Engineer: The surface this nanobody covers is a patch of strands and loops on a lipoprotein from Gemmata sp. JC673.

The target is: MRLRIAFSLALAGALAVAGCGTKGDLAGGQVPVKGKVVGKEGKGVGPLAMRFYPTEPGRSNGTGESAADGTFSAKTSSTVDGLIPGKYKVTLAPLPKPGAAPVPIPAKYADESSSDLIVEVASGKDLTIELK

The starting nanobody is: QVQLVESGGGLVQAGGSLRLSCVVSGSTENVIVEGWYRQAPGKQRELVAAIYKGGRLDYVDSVKGRFTISKDNAKKTVYLQMNSLKPEDTADYFCNLILFHPGFIEVWGQGTQVTVSS

Folding the sequences together gives this model.
Amino acid sequence: MRLRIAFSLALAGALAVAGCGTKGDLAGGQVPVKGKVVGKEGKGVGPLAMRFYPTEPGRSNGTGESAADGTFSAKTSSTVDGLIPGKYKVTLAPLPKPGAAPVPIPAKYADESSSDLIVEVASGKDLTIELK
Amino acid sequence: QVQLVESGGGLVQAGGSLRLSCVVSGSTENVIVEGWYRQAPGKQRELVAAIYKGGRLDYVDSVKGRFTISKDNAKKTVYLQMNSLKPEDTADYFCNLILFHPGFIEVWGQGTQVTVSS
């Protein structure tokens, strides 16, 4: 019993795992995706539904949801957290909330063909999505 | 093309109940939000109840405990059960969907009137 506890104290990665869901079935090398959607004055924007479209072939689309303060995370699927590193085009839609005013989002961000929001997903890199 | 048809509105005495139905025609793949809105004369339209992708429900405070949103996926129908109705619930009630279908699309029904007499 004491030997197990002593070796566990060696930080066998338990403190390095910041999030939940990192142990899902892998399609290859997903990294955690965290960030914030902000308006022109730096104020967080949300809640929003988010889609992430790879700019290069060979990676799956991603999904995300921002909170009212603009903070978000992203997934490859309902069971696979994070995204494979690379560039993504982002589309946004308001998620209405009872008792809250609608979040105004320029219509250009709603479609993959019109959105100009590009982010680069990389290990250890938080994202900022600024709406113009 | 997705269309929404509401029914079940009408005149009811305070304290009474009504159940609104919203029948969805067309593809319901990639629905993200099903919602019931209401608009009283001279007021802004407000979301009173929502079902989000994954099944989470939310309500405006003024209807919590009295209204219940639900859906039947086999019937492609979204419901709003309204109990303990008050005169201040008098409004046009609208069904709304947000869905992903190359881009995000919002669809509205035509509305159904609920009148609660005092």
């Amino acid at each position: 019993m004491r030997l197990r506890i002593a070796f566990s104290l060696a930080l066998a990665g338990a403190l390095a795992v910041a999030g939940c869901g990192t142990k899902g079935d892998l399609a290859g090398g997903q990294v955690p995706v965290k960030g914030k959607v902000v308006g022109k004055e730096g104020k967080g924007v949300g809640p929003l539904a988010m889609r992430f479209y790879p700019t290069e072939p060979g990676r799956s689309n991603g999904t995300g949801e921002s909170a009212a303060d603009g903070t978000f995370s992203a997934k490859t699927s309902s069971t696979v957290d994070g995204l494979i590193p690379g560039k993504y085009k982002v589309t946004l839609a308001p998620l209405p909330k009872p008792g809250a005013a609608p979040v105004p989002i320029p219509a250009k961000y709603a479609d993959e063909s019109s959105s100009d929001l590009i982010v680069e997903v990389a290990s250890g890199k938080d994202l900022t999505i600024e709406l113009k | 093309q997705v269309q929404l048809v509401e029914s079940g509105g009408g005149l009811v005495q305070a304290g009474g109940s009504l159940r609104l139905s919203c029948v969805v025609s067309g593809s319901t793949e990639n629905v993200i939000v099903e919602g019931w809105y209401r608009q009283a004369p001279g007021k802004q339209r407000e979301l009173v109840a929502a079902i989000y992708k994954g099944g989470r429900l939310d309500y405006v405070d003024s209807v919590k405990g009295r209204f219940t949103i639900s859906k039947d996926n086999a019937k492609k129908t979204v419901y709003l059960q309204m109990n303990s109705l008050k005169p201040e619930d008098t409004a046009d009630y609208f069904c709304n969907l947000i869905l992903f279908h190359p881009g995000f699309i919002e669809v509205w029904g035509q509305g159904t009137q609920v009148t609660v007499s005092s």

How do they meet?

Analyst: Every structure and outcome here is computed, with each effect inferred from a predicted interface and none measured. Numbering runs sequentially along each chain, without an antibody scheme. The binder's V33, L47, Y52, D58 and I98 gather around the target's P96, K97 and P98 loop, while its F100 and F104 lie on the neighbouring strands, around target R51.

Engineer: What does I98M, in CDR3, do?

Analyst: Predicted affinity rises, and this mutant becomes the best design so far. Methionine rests against target P96, as isoleucine does, while binder F104 loses a backbone hydrogen bond to target A110. These contacts don't explain the gain, though a flexible, unbranched chain may fit the proline ring better.

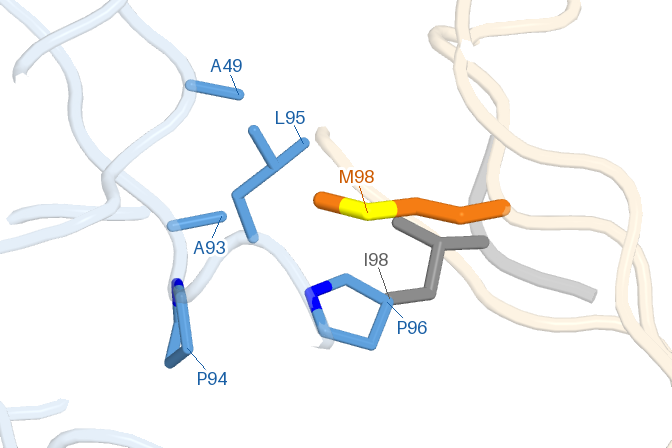
I98M beside target P94, L95 and P96, with the old side chain gray, the new one orange and target residues blue. Here and below, any dashes link polar atoms that lie close in one sampled model; the text follows the consensus of the predictions, so the two can differ.

Engineer: With M98 in place, what about F100Y in the same loop?

Analyst: Predicted affinity is about the same, so phenylalanine stays. Both rings lie against target R51, and tyrosine trades contact with target Y53 for T63. Its hydroxyl shows no hydrogen bond to the target here.

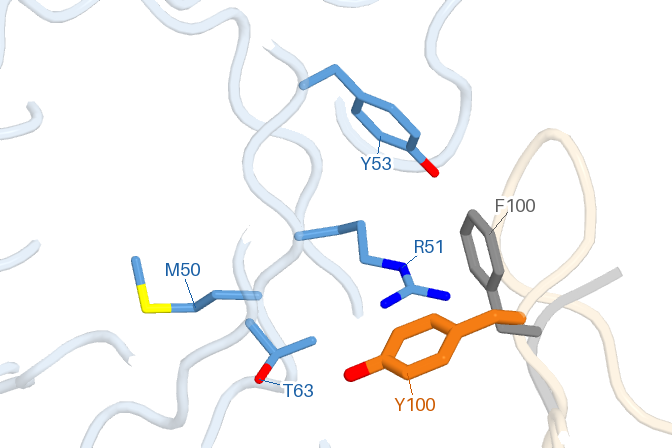
F100Y with target R51, Y53 and T63.

Engineer: And M98E?

Analyst: Predicted affinity falls sharply, and the binder can't be placed reliably. Methionine offers target P96 a nonpolar surface, and burying a charged carboxylate there would probably be costly.

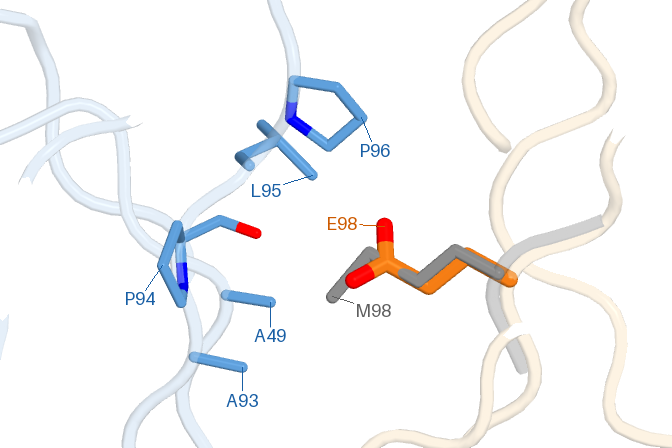
M98E laid onto the earlier pose, near target A93, P94 and P96.

Engineer: How does R56T, in CDR2, fare?

Analyst: It makes little difference to predicted affinity, and arginine is kept. The salt bridge to target E65 disappears and threonine makes no lasting contact, which suggests the bridge is dispensable.

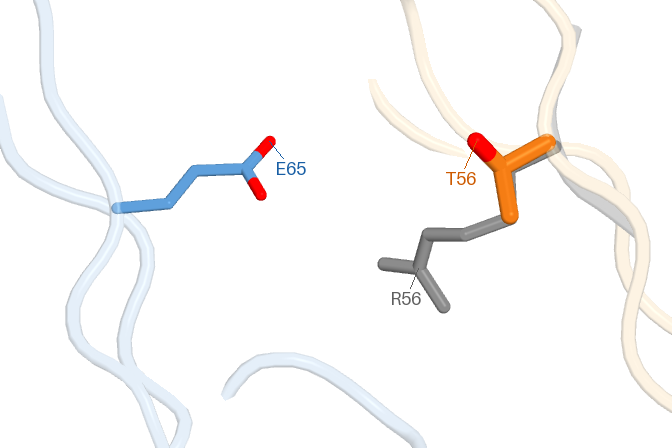
R56T beside target E65.

Engineer: What happens with V33Y in CDR1?

Analyst: This mutant is predicted to bind more weakly. Valine and tyrosine both touch target P96, so the contacts leave the cause open. The larger ring may be awkward among the other residues surrounding that proline.

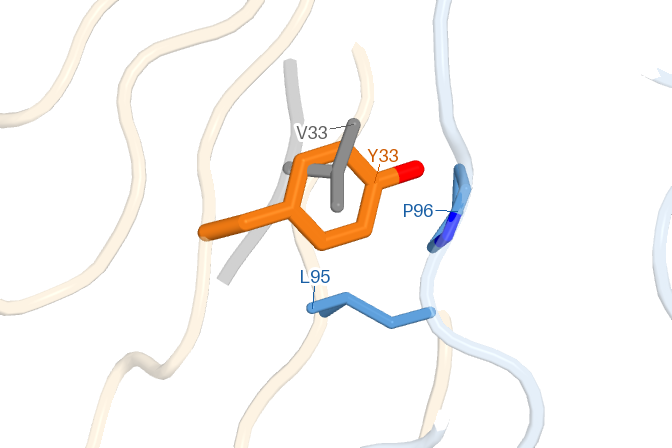
V33Y with target L95 and P96.

Engineer: Back in CDR2, what about R56G?

Analyst: Predicted affinity falls steeply, with no dependable pose. Losing the bridge to target E65 can hardly be the whole reason, since threonine loses it harmlessly. Glycine may leave CDR2 too flexible.

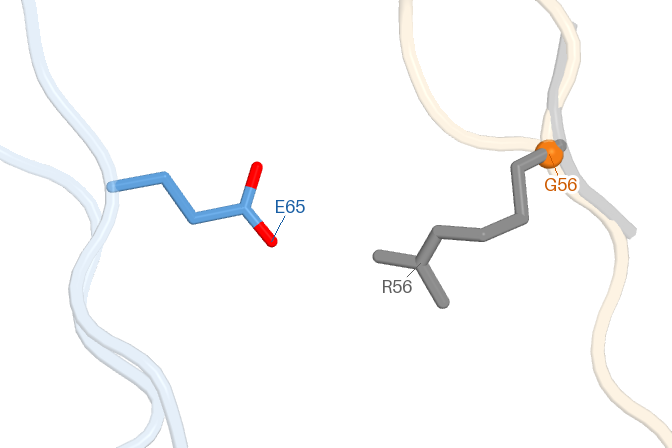
R56G overlaid on the earlier pose, beside target E65.

Engineer: And R56Y?

Analyst: It is predicted to bind far more weakly, and its placement is uncertain. A rigid ring may not fit where arginine reaches toward target E65. Together, these replacements suggest that shape and loop conformation matter more here than charge.

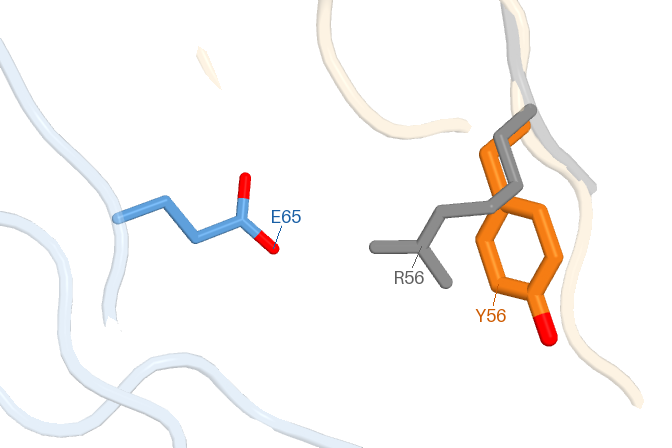
R56Y overlaid on the earlier pose, beside target E65.

Engineer: What does Y59R do, further along CDR2?

Analyst: Predicted affinity holds roughly level, and the replacement isn't kept. Either side chain only grazes target P98, so there seems to be little to gain or lose.

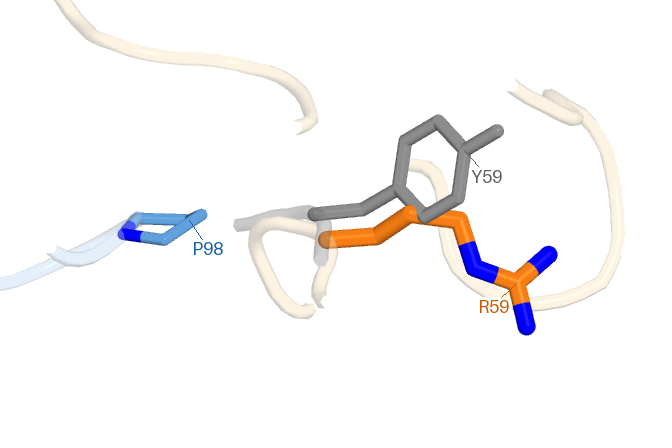
Y59R near target P98.

Engineer: How about F104R in CDR3?

Analyst: There is a large fall in predicted affinity. Phenylalanine spreads across target A49, M50, R51, T91, L92 and A93, whereas arginine reaches only A93 and P94. The binder shifts, and its F100 loses contact with target Y53. This largely nonpolar patch probably suits a flat ring better than a positive charge, particularly with target R51 so close.

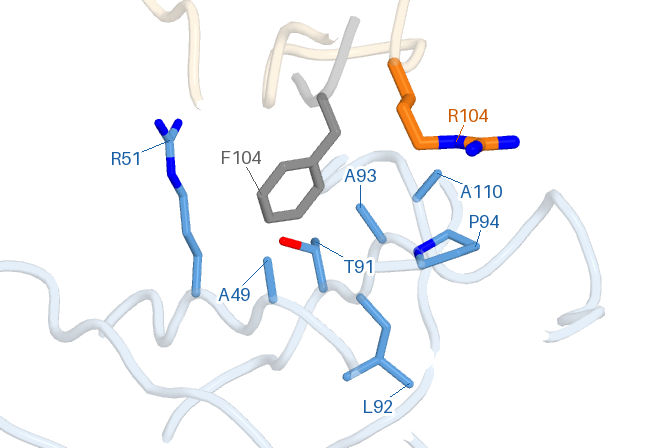
F104R among target A49, R51, T91, A93 and P94.

Engineer: And V33R in CDR1?

Analyst: The mutant is predicted to bind much more weakly, and no trustworthy pose emerges. A long, charged chain replaces the valine that touches target P96. Taken with the tyrosine result, this suggests a preference for something small and nonpolar.

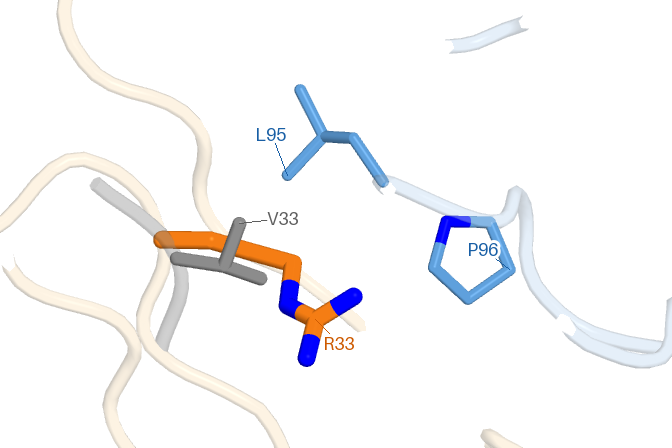
V33R laid onto the earlier pose, with target L95 and P96.

Engineer: What comes of P102G in CDR3?

Analyst: It is predicted to bind more tightly, so G102 joins M98 in the best design so far. Proline has no persistent contact, but glycine forms a backbone-to-backbone hydrogen bond with target E112, and binder F104 regains its backbone bond to target A110. Proline restricts the backbone and lacks an amide hydrogen, so glycine plausibly lets the loop settle along this stretch.

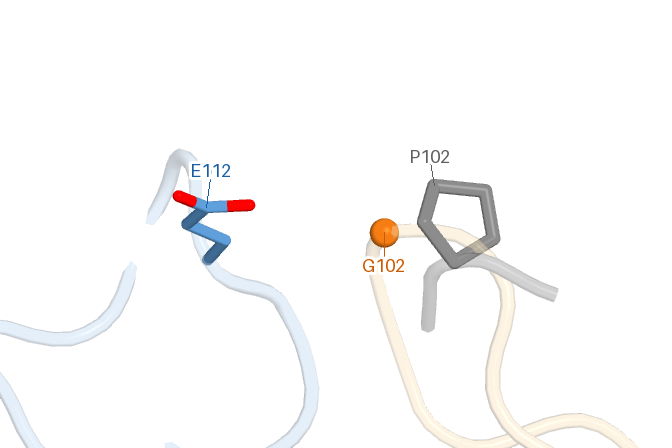
P102G beside target E112.

Engineer: What does F100Y do on that background?

Analyst: Predicted affinity rises, and the best design so far now carries M98, Y100 and G102. The ring keeps target R51 and exchanges target Y53 for E112, and tyrosine hydrogen bonds to target T91 and E112. This same replacement is neutral when the binder has P102, so the glycine probably lets the hydroxyl reach its partners. A replacement's value can depend on its neighbours.

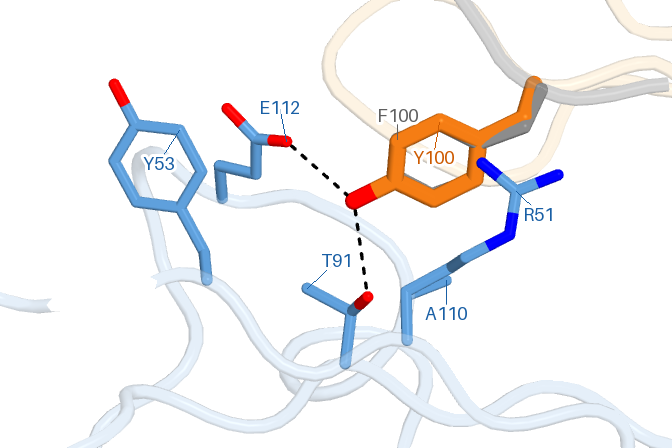
F100Y with target R51, Y53, T91 and E112.

Engineer: What about Y52H in CDR2?

Analyst: Predicted affinity falls a long way, leaving the pose unresolved. Tyrosine leans on target L95 and hydrogen bonds to the backbone of target P96. Histidine can form hydrogen bonds too, but is shorter and may be unable to do both jobs.

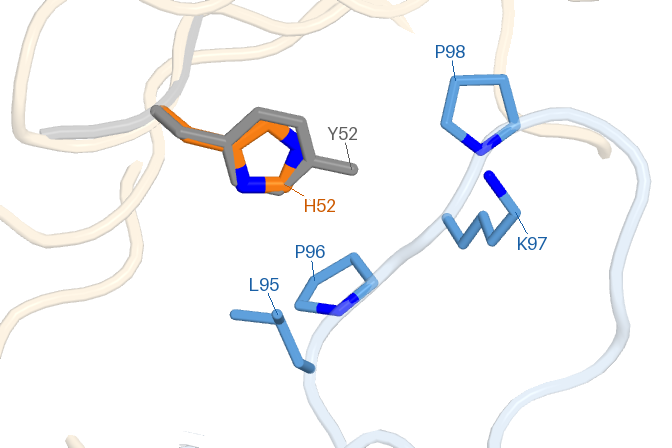
Y52H overlaid on the earlier pose, along target L95, P96, K97 and P98.

Engineer: And M98L in CDR3?

Analyst: This mutant is predicted to bind far more weakly, with no reliable placement. Leucine is nonpolar, like the methionine and isoleucine that both touch target P96, so hydrophobicity alone seems insufficient. Leucine branches at a different carbon from isoleucine and may fit poorly, though there are no contacts to confirm that.

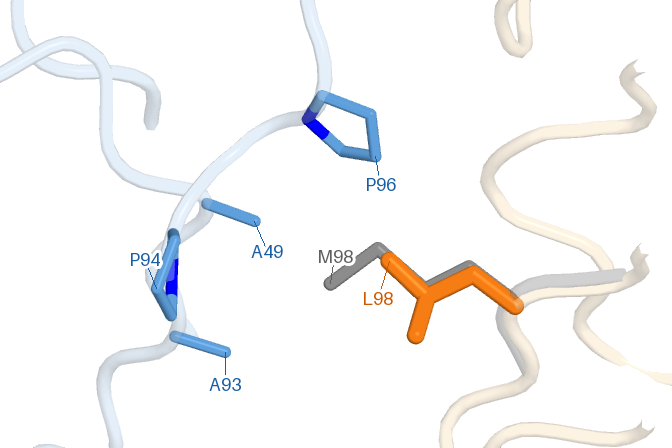
M98L laid onto the earlier pose, near target A49, A93, P94 and P96.

Engineer: How does Y100G fare?

Analyst: Predicted affinity falls. Glycine merely brushes target R51 and gives up tyrosine's hydrogen bonds to target T91 and E112. The backbone of binder G103 gains a hydrogen bond to target Y53, which apparently doesn't make up the loss.

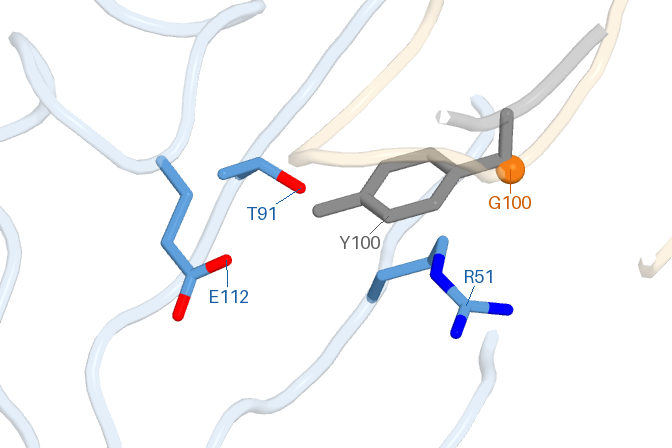
Y100G with target R51, T91 and E112.

Engineer: And Y100L?

Analyst: It is predicted to bind much more weakly than the best design so far. Leucine still meets target R51, but lacks tyrosine's hydrogen bonds, and the backbone bonds from binder G102 and F104 to target E112 and A110 also go. Binder V33 gains contact with target P96, and binder K53 no longer sits near the like-charged target R51, yet neither compensates. Disturbing the backbone pairing may be why leucine costs more than glycine.

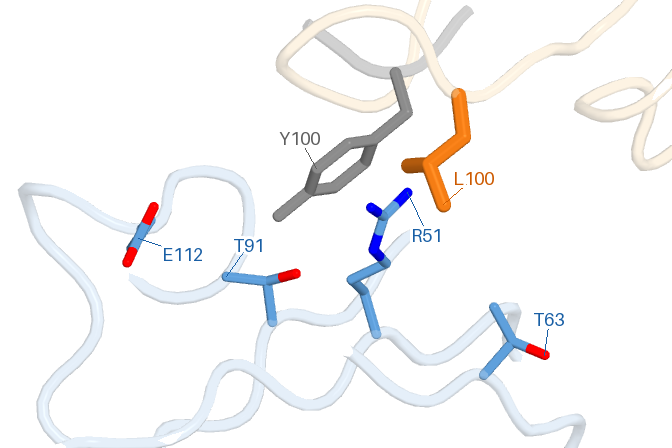
Y100L with target R51, T63, T91 and E112.

Engineer: What does G103P do, in the same loop?

Analyst: Predicted affinity falls heavily. Glycine lightly touches target A110, D111 and E112, while proline presses against D111. Although binder V33 gains contact with target P96, binder Y100 loses its hold on target E112 and its hydrogen bond to target T91. Proline likely bends the loop away from the shape that positions the tyrosine.

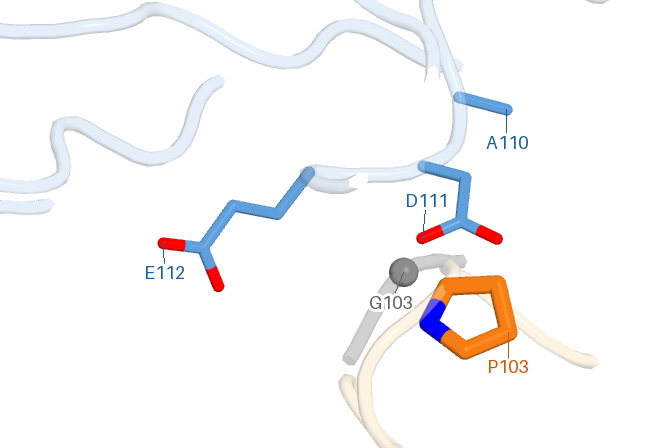
G103P beside target A110, D111 and E112.

Engineer: Which design is best overall?

Analyst: The one carrying I98M, F100Y and P102G. It is predicted to bind far more tightly than the starting nanobody, and its interface is modelled with confidence.

Its sequence is: QVQLVESGGGLVQAGGSLRLSCVVSGSTENVIVEGWYRQAPGKQRELVAAIYKGGRLDYVDSVKGRFTISKDNAKKTVYLQMNSLKPEDTADYFCNLMLYHGGFIEVWGQGTQVTVSS

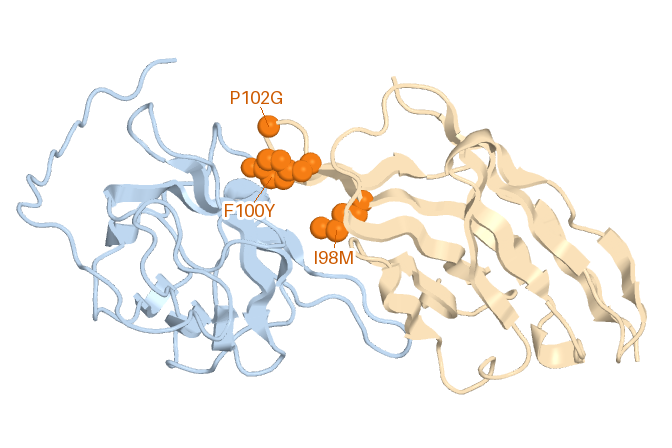
The whole final complex, with the target pale blue, the binder pale orange and the replacements I98M, F100Y and P102G as orange spheres.

Engineer: So what does this target want from a binder?

Analyst: The predictions favor a close fit around the target's L95 to P98 loop, with methionine at binder position 98, tyrosine at 52 and a small residue such as valine at 33. Binder L47 lies against that loop and D58 forms a salt bridge with target K97, though neither is varied here.

On the strands, they favor the binder's F104 over the nonpolar patch and Y100 bonded to target T91 and E112. Glycines at binder positions 102 and 103 appear to let CDR3 pair with the target's backbone and aim that tyrosine. Binder position 56 accepts arginine or threonine, and 59 accepts tyrosine or arginine.

In the binder, the predictions argue against bulky residues at 33, histidine at 52, glycine or tyrosine at 56, glutamate or leucine at 98, losing the ring at 100, proline at 102 or 103, and arginine at 104.